The target is a bacterial DUF4242 domain-containing protein.

Target sequence: MPKYIIERDIPGAGKLTPTELQGIAQKSCCILHEMGPSIQWLHSYVTGDKVYCIYIADSEQAIRDHAEKGGFPANRIEQITSIIDPTTGD

Starting minibinder: ESYREVLENMLRRAEAEPDQDYSLLGFMLIAALMGMLENATEVSRSDKDAIFRILRRYQRFFMRNKGMSKAESRRIMMQMLRKALAVLN

Modelled complex:
């Protein structure tokens, strides 16, 4: 399944506390369980006013359907074609 | 931290930050409150059911009204938090 990065504009996201982030993750896992195996959340990066989510999904449309169902913005959705890190240069 | 303390801390933060925009952040915080409530063993089943009804209603409101002003979004968020706290008292 393809991998995607989703940019979400959420003003104030960086003010979410660890407890609040835990609750968000718990709810997200519940929603994704209901949607089934066609979409999988890997992790997210939370910044001051944005959330960048990394997903595996059957299609970009599955990502958009999840965003609509959850009420989250999906301002940009891009397929990840490759990942590199320091070991790539080995 | 108890579920009551989480609600109280969110309300205090909303009261202390009058310029905070809750139009999108409010949805995230309601999602957090739902996730925590599912796992809050100290909250009775009847209180959970009542609070879930409040959270679902306000979540739908935020989903349908994403263009509301900062002041309105903050007022609605505080209203929801106070209603949920009242269930626990």
């Amino acid at each position: 399944m393809p991998k995607y990065i989703i940019e979400r504009d959420i003003p104030g996201a960086g003010k979410l506390t660890p407890t609040e982030l835990q609750g968000i993750a718990q709810k997200s896992c519940c929603i994704l369980h209901e949607m089934g195996p066609s979409i999988q959340w890997l992790h997210s990066y939370v910044t001051g006013d944005k959330v960048y989510c990394i997903y595996i999904a059957d299609s970009e449309q599955a990502i958009r359907d999840h965003a609509e169902k959850g009420g989250f913005p999906a301002n940009r959705i891009e397929q990840i074609t490759s990942i590199i890190d320091p070991t790539t240069g080995d | 931290e108890s579920y009551r303390e989480v609600l109280e801390n969110m309300l205090r933060r909303a009261e202390a930050e009058p310029d905070q925009d809750y139009s999108l952040l409010g949805f995230m915080l309601i999602a957090a409150l739902m996730g925590m409530l599912e796992n809050a063993t100290e909250v009775s089943r009847s209180d959970k059911d009542a609070i879930f009804r409040i959270l679902r209603r306000y979540q739908r409101f935020f989903m349908r009204n994403k263009g509301m002003s900062k002041a309105e979004s903050r007022r609605i968020m505080m209203q929801m938090l106070r209603k949920a706290l009242a269930v626990l008292n």

Every structure and effect below comes from a model that predicts the complex and rates its interface, so none is measured.

## Variant 1: Arg13 to Met

Problem: Arg13, in the binder's first helix, forms a salt bridge with target Glu20. What happens when it becomes Met?

Solution: The variant is less likely to bind than the start, by the model. Met13 holds no lasting contact, and binder Glu1 and Glu17 lose their bonds to target Thr19 and Lys15. New packing along the binder's second helix apparently cannot replace these polar links. The start remains the running best.

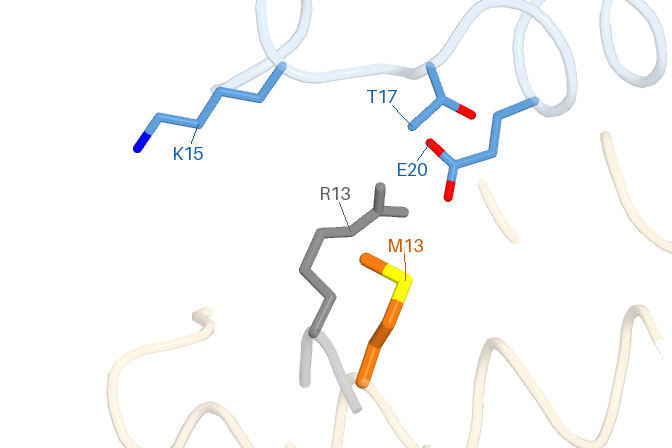
Arg13 to Met, with the old side chain gray, the new one orange, and target Lys15, Thr17 and Glu20 blue. Here and below, any dashes link polar atoms that lie close in one sampled model; the text follows the consensus of the predictions, so the two can differ.

## Variant 2: Val6 to Tyr

Problem: Val6, also in the binder's first helix, only grazes target Thr19. How does the larger Tyr fare here?

Solution: The substitution is computed to be unfavorable and is dropped. The model cannot place this binder with confidence, so there are no reliable contacts to explain the result.

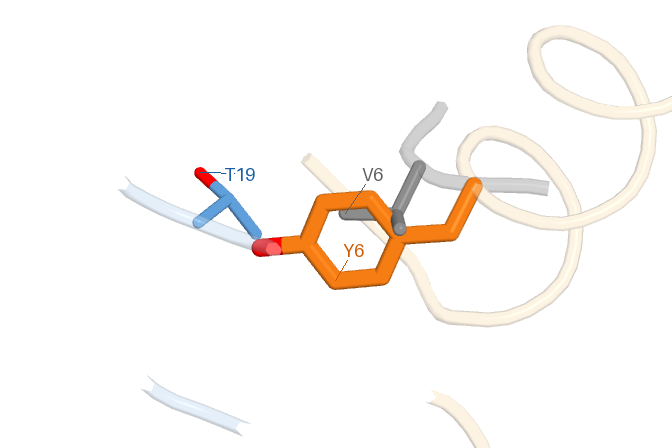
Val6 to Tyr, with target Thr19.

## Variant 3: Ala31 to Gly

Problem: Ala31, in the binder's second helix, lightly touches target Gly23 and Lys27. What follows when Gly takes its place?

Solution: By the model, binding becomes less likely, so Ala stays. Gly31 only brushes target Lys27. Binder Gln20 gains a hydrogen bond, but Ala32 loses its contact with target Glu20, and binder Asn39 its bond to target Gln26. Flexible Gly is a poor helix former and may loosen this stretch.

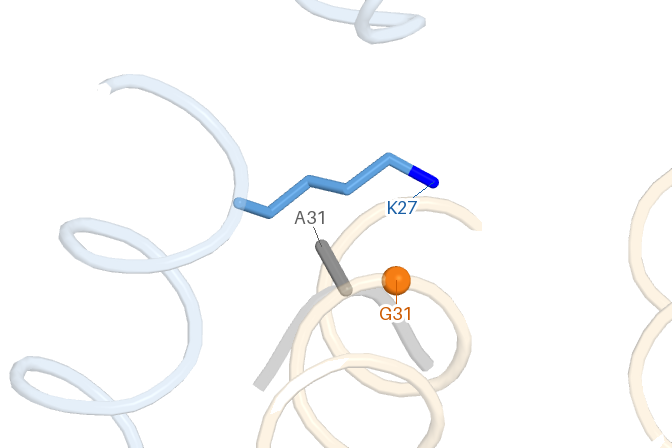
Ala31 to Gly, beside target Lys27.

## Variant 4: Gln20 to Pro

Problem: Gln20, in the loop before the binder's second helix, hydrogen bonds to target Lys15. What does Pro do here?

Solution: The computed effect is about neutral, and Gln is kept. Pro20 makes no persistent contact, and binder Glu17 loses its salt bridge to target Lys15. Packing gained elsewhere, including binder Leu25 against target Gly12, may offset the losses.

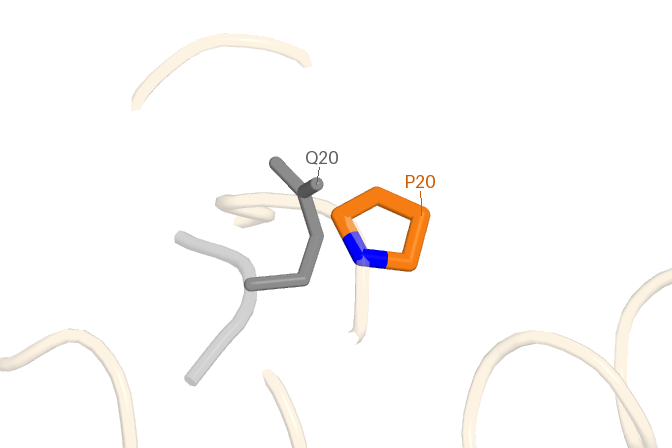
Gln20 to Pro, with the old binder laid onto the new pose and no target residue near enough to draw.

## Variant 5: Met36 to Gln

Problem: Met36, in the binder's second helix, skims target Thr19, Glu20, Gly23 and Gln26. How does Gln, similar in length but polar, compare?

Solution: Gln is computed to be unfavorable and is set aside. It does form a hydrogen bond to the backbone of target Thr19, but that bond may not repay the cost of stripping water from an amide and fixing a flexible chain in place.

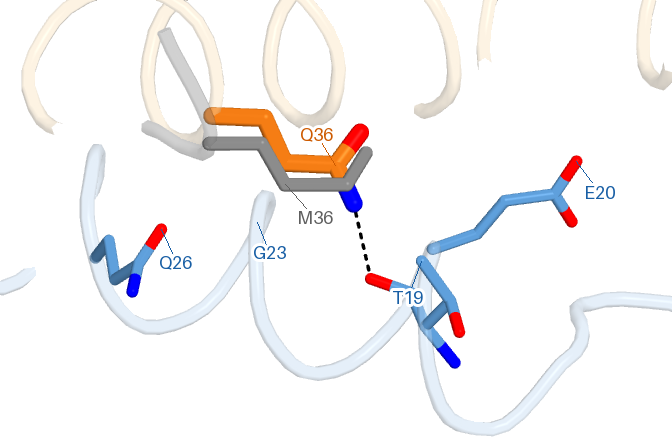
Met36 to Gln, with target Thr19, Glu20, Gly23 and Gln26.

## Variant 6: Gly35 to Asn

Problem: Gly35, in the same binder helix, makes faint contact with target Gly23, Gln26 and Lys27. What comes of placing Asn there?

Solution: The model makes this variant less likely to bind, and Gly stays. Asn35 rests against target Gln26 and hydrogen bonds to it, while binder Asn39 loses its own bond to that residue and binder Ala32 parts from target Ile24. Despite new hydrogen bonds farther away, the added side chain may hold the two helices apart.

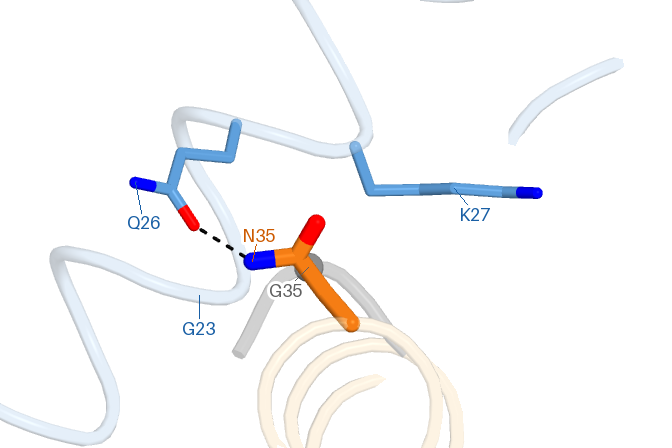
Gly35 to Asn, facing target Gly23, Gln26 and Lys27.

## Variant 7: Leu25 to Trp

Problem: Leu25, early in the binder's second helix, lies against target Leu16. What is the effect of a bigger hydrophobic residue, Trp?

Solution: It is computed to be strongly unfavorable, and Leu is retained. No dependable arrangement of the complex emerges. The rigid double ring may be too large for this site, though no contacts can confirm that.

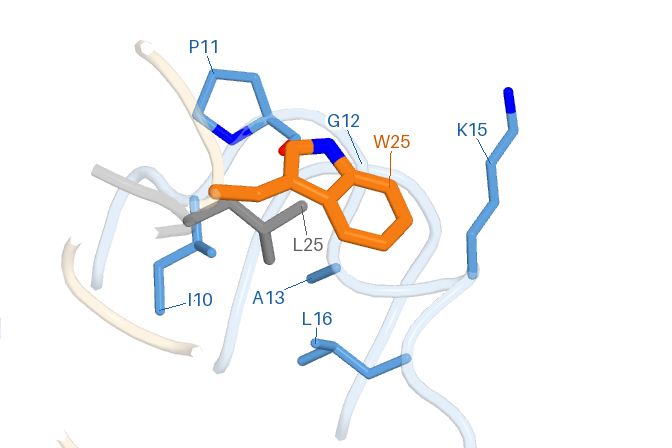
Leu25 to Trp, with target residues including Ile10, Pro11, Lys15 and Leu16.

## Variant 8: Met36 to Leu

Problem: Return to binder Met36 and its glancing contacts with target Thr19, Glu20, Gly23 and Gln26. What if it becomes Leu?

Solution: The variant is far more likely to bind, by the model, and becomes the running best. Leu36 settles against target Thr19 and Gly23. Binder Glu1 adds packing with target Thr19, and binder Arg13 and Gln20 gain hydrogen bonds to the target backbone at Lys15 and Pro11. A compact, branched side chain probably suits the shallow surface at target Gly23 better than a long, flexible one.

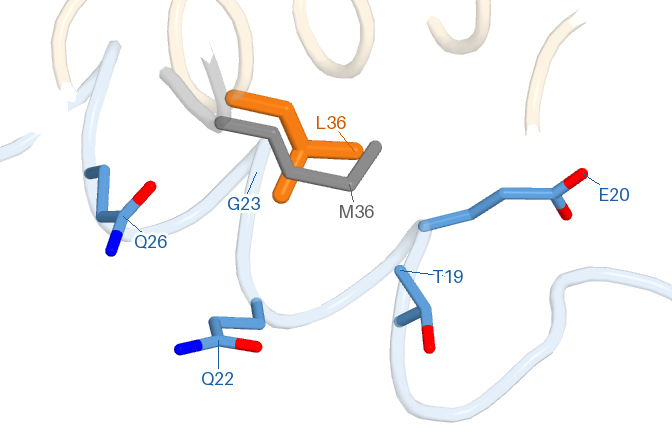
Met36 to Leu, with target Thr19, Glu20, Gln22, Gly23 and Gln26.

## Variant 9: Leu24 to Ala

Problem: Leu24, near the start of the binder's second helix, leans on target Pro11. How does trimming it to Ala affect the running best?

Solution: The substitution is computed to be favorable and is carried forward with Leu36. Ala24 contacts target Ile10 instead. The small side chain, which also favors helices, may let this end of the helix sit closer to the target's loop.

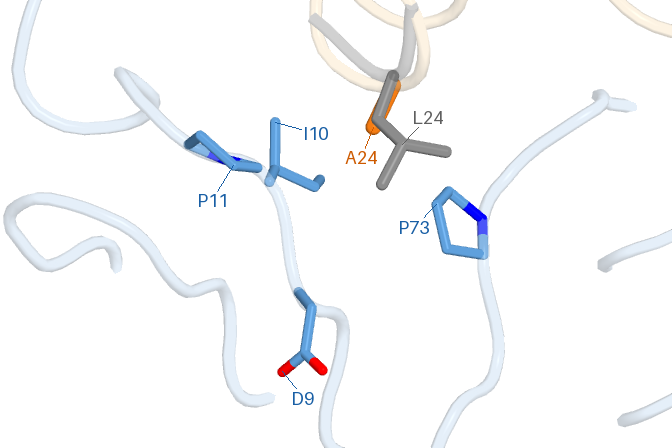
Leu24 to Ala, near target Asp9, Ile10, Pro11 and Pro73.

## Variant 10: Met28 to Ile

Problem: Met28, in the binder's second helix, meets a hydrophobic cluster of target Ile10, Ile24 and Phe72. How does Ile do in its place?

Solution: Binding is less likely, by the model, so Met stays. Ile28 reaches the same cluster, but binder Ala24 and Leu25 lose contact with target Ile10, and binder Gln20 loses its bond to target Pro11. Ile branches next to the backbone and may fit only by displacing its neighbors, whereas Met can bend.

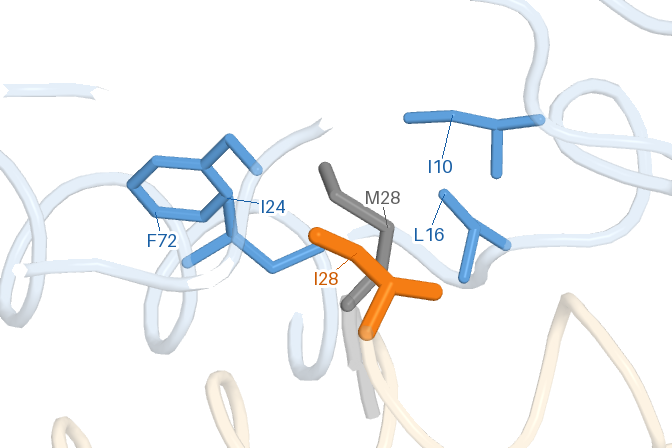
Met28 to Ile, among target Ile10, Leu16, Ile24 and Phe72.

## Variant 11: Gln59 to Thr

Problem: Gln59, in the binder's third helix, just reaches target Gly70. What does shortening it to Thr do?

Solution: The model finds binding about as likely as before, and the running best stands. Thr59 has no stable contact with the target, but there was probably little to lose.

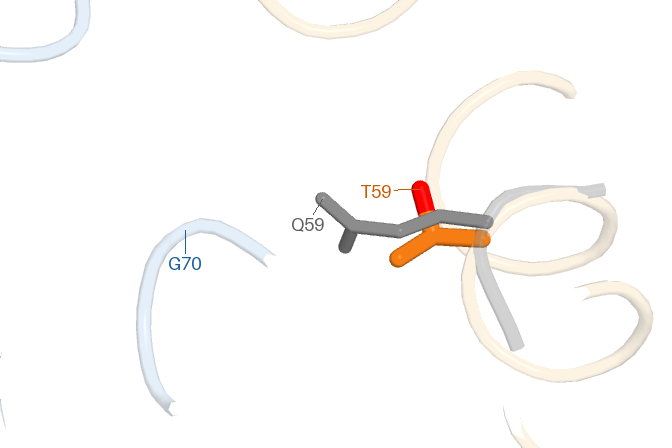
Gln59 to Thr, with target Gly70.

## Variant 12: Phe27 to Leu

Problem: Phe27, in the binder's second helix, sits against Gly71 in a target loop. What happens when Leu replaces it?

Solution: By the model, this variant is more likely to bind, and Leu27 joins Ala24 and Leu36 in the running best. Leu27 itself only grazes target Gly71, but the binder's third helix now engages. Its Gln59 hydrogen bonds to the backbone of target Gly70, and its Met63 meets target Glu68 and Gly71. The bulky ring may have kept that helix away.

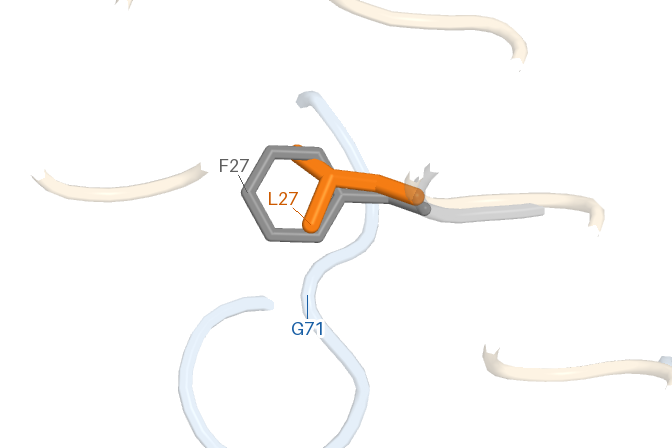
Phe27 to Leu, beside target Gly71.

## Variant 13: Ala32 to Tyr

Problem: Ala32, in the binder's second helix, contacts Glu20, Gly23 and Ile24 on a target helix. What does Tyr do at this position?

Solution: The variant is far less likely to bind, by the model, and is discarded. Tyr32 touches target Thr19, Glu20 and Gly23 but not Ile24. Binder Met10 loses its packing with target Glu20, and binder Glu1 and Arg13 lose hydrogen bonds. The ring probably acts as a wedge where a methyl group allowed a close fit.

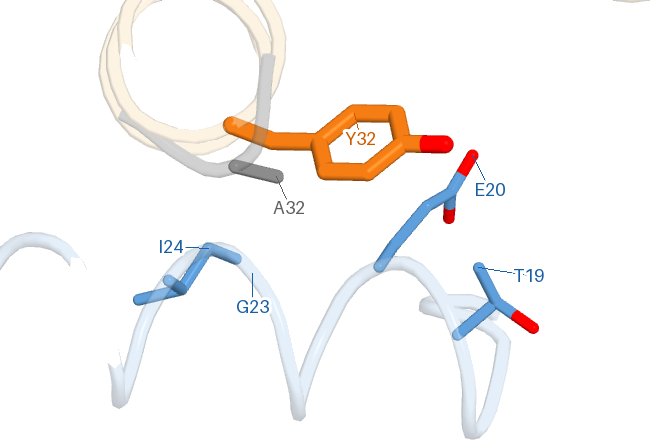
Ala32 to Tyr, with target Thr19, Glu20, Gly23 and Ile24.

## Variant 14: Gln59 to Leu

Problem: Binder Gln59 now hydrogen bonds to the backbone of target Gly70. What is the effect of substituting nonpolar Leu?

Solution: The substitution is computed to be roughly neutral, so Gln remains. Leu59 brushes target Gly70 and Gly71, and binder Leu27 picks up target Pro73. Either the hydrogen bond is worth little or the new packing makes up for it.

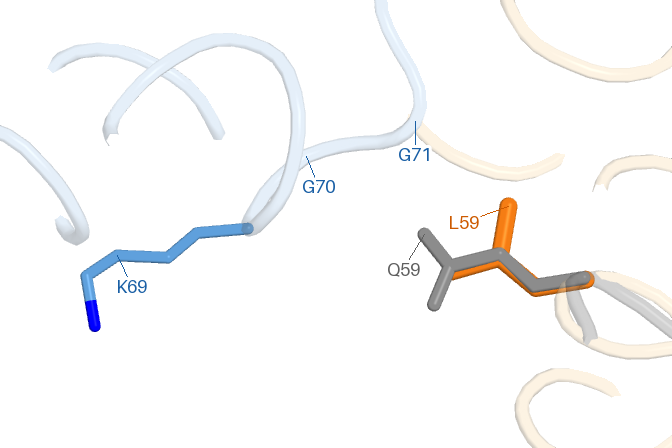
Gln59 to Leu, near target Lys69, Gly70 and Gly71.

## Variant 15: Met34 to Gln

Problem: Met34, in the binder's second helix, lies along target Lys27. How does Gln compare there?

Solution: By the model, the likelihood of binding hardly moves, and Met is kept. Gln34 rests on the same lysine, suggesting that this contact depends more on side-chain length than on hydrophobicity.

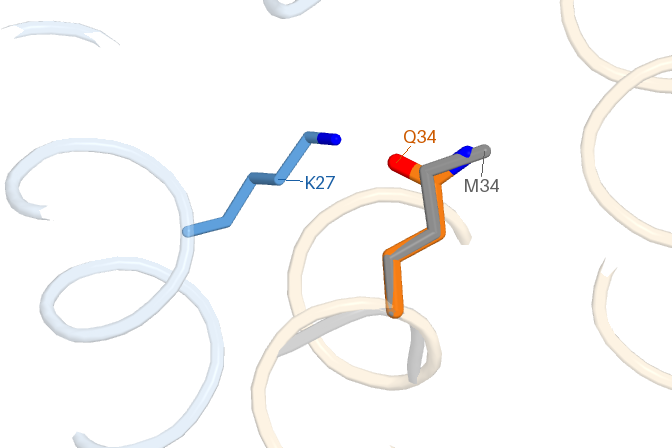
Met34 to Gln, beside target Lys27.

## Variant 16: Leu36 to Thr

Problem: Binder Leu36 sits against target Thr19 and Gly23. What follows if it becomes the smaller, more polar Thr?

Solution: The variant is computed to be about level with the running best, which keeps Leu. Thr36 touches target Thr19, Gly23 and Gln26 only lightly, so the contacts do not explain the tie. Taken with Met and Gln, the result suggests that a short, branched shape matters more here than hydrophobicity alone.

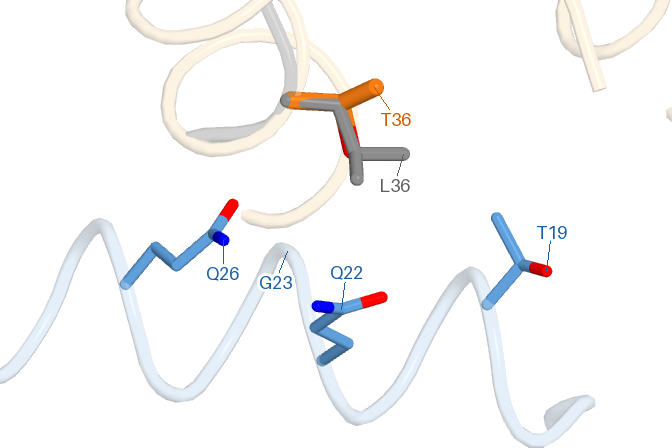
Leu36 to Thr, with target Thr19, Gln22, Gly23 and Gln26.

## Variant 17: Ala31 to Tyr

Problem: In the running best, binder Ala31 nestles against target Lys27 and Phe72. What happens when it grows to Tyr?

Solution: Tyr is computed to be unfavorable, and Ala stays. Tyr31 keeps both partners and adds target Ile24, Ser28 and Ile31. However, binder Ala32, Gln59 and Met63 lose their links to target Gly23, Gly70 and Glu68, respectively. The ring seems to gain its contacts at the expense of the surrounding fit.

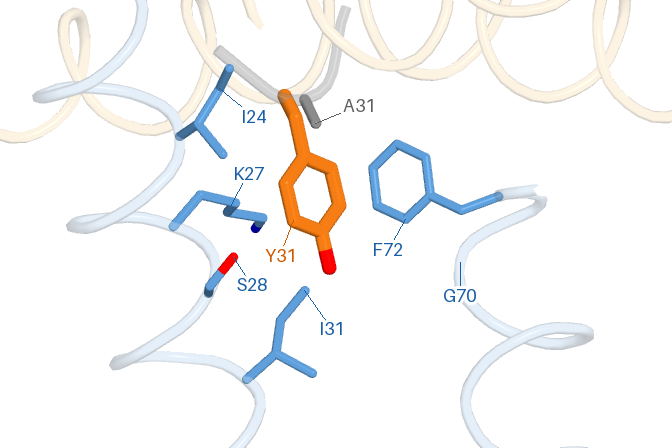
Ala31 to Tyr, among target Ile24, Lys27, Ser28, Ile31, Gly70 and Phe72.

## Variant 18: Met28 to Lys

Problem: Binder Met28 still contacts target Ile10, Ile24 and Phe72. How does Lys, also unbranched but positively charged, fare?

Solution: The model rates this variant less likely to bind, and it is not kept. Lys28 reaches the same residues but brings its charge near target Arg8, while binder Gln59 and Met63 lose their links to target Gly70 and Glu68. Repulsion and the cost of placing a charge in a hydrophobic site are the likely reasons.

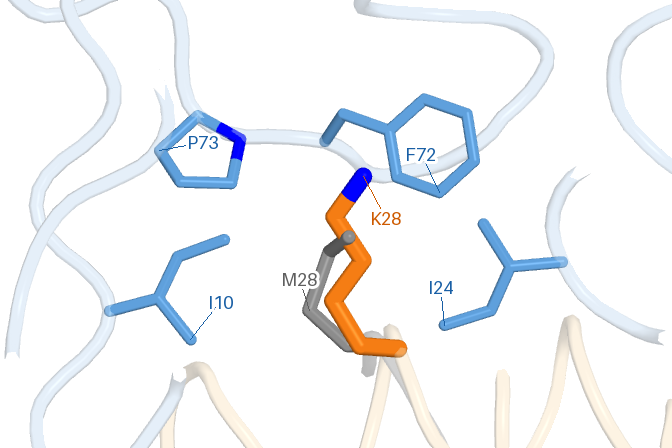
Met28 to Lys, with target Ile10, Ile24, Phe72 and Pro73.

## What the target asks of a binder

The best design overall is variant 12, which carries Leu24 to Ala, Phe27 to Leu and Met36 to Leu. By the model, it is far more likely to bind than the start, and its interface is predicted with confidence.

Final sequence: ESYREVLENMLRRAEAEPDQDYSALGLMLIAALMGLLENATEVSRSDKDAIFRILRRYQRFFMRNKGMSKAESRRIMMQMLRKALAVLN

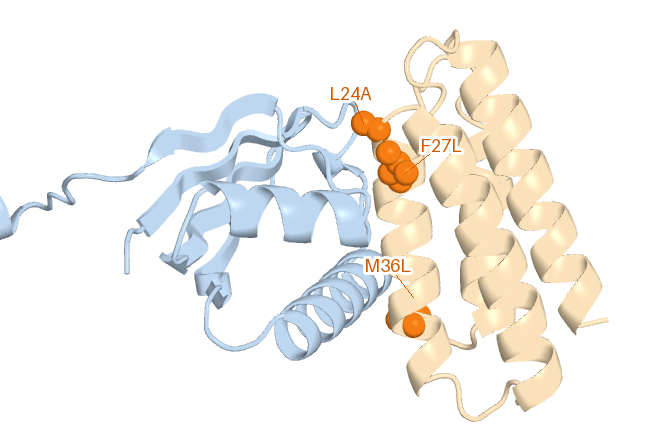
The final complex, with the target pale blue, the binder pale orange, and the side chains that differ from the start as orange spheres.

The predictions favor an interface carried by the binder's second helix. It needs a flexible, uncharged Met at position 28 for target Ile10, Ile24 and Phe72, and Leu at 25 for target Ile10 and Leu16. Facing the target helix around Gly23, binder Ala31, Ala32 and Gly35 are best kept small, although Gly at 31 goes too far. Binder position 36 prefers a compact, branched residue, with Leu and Thr about equal. Modest size is also favored at binder positions 24 and 27, where Ala and Leu appear to let the binder approach the target's loops.

Around this core, the predictions favor keeping binder Arg13 paired with target Glu20, while binder positions 20, 34 and 59 tolerate the substitutions tried. They argue against large aromatic residues at binder positions 6, 25, 31 and 32, against Ile or Lys at 28, and against Asn at 35 or Gln at 36. An added contact or hydrogen bond is not enough on its own: what the predictions appear to reward is a close fit along the whole helix.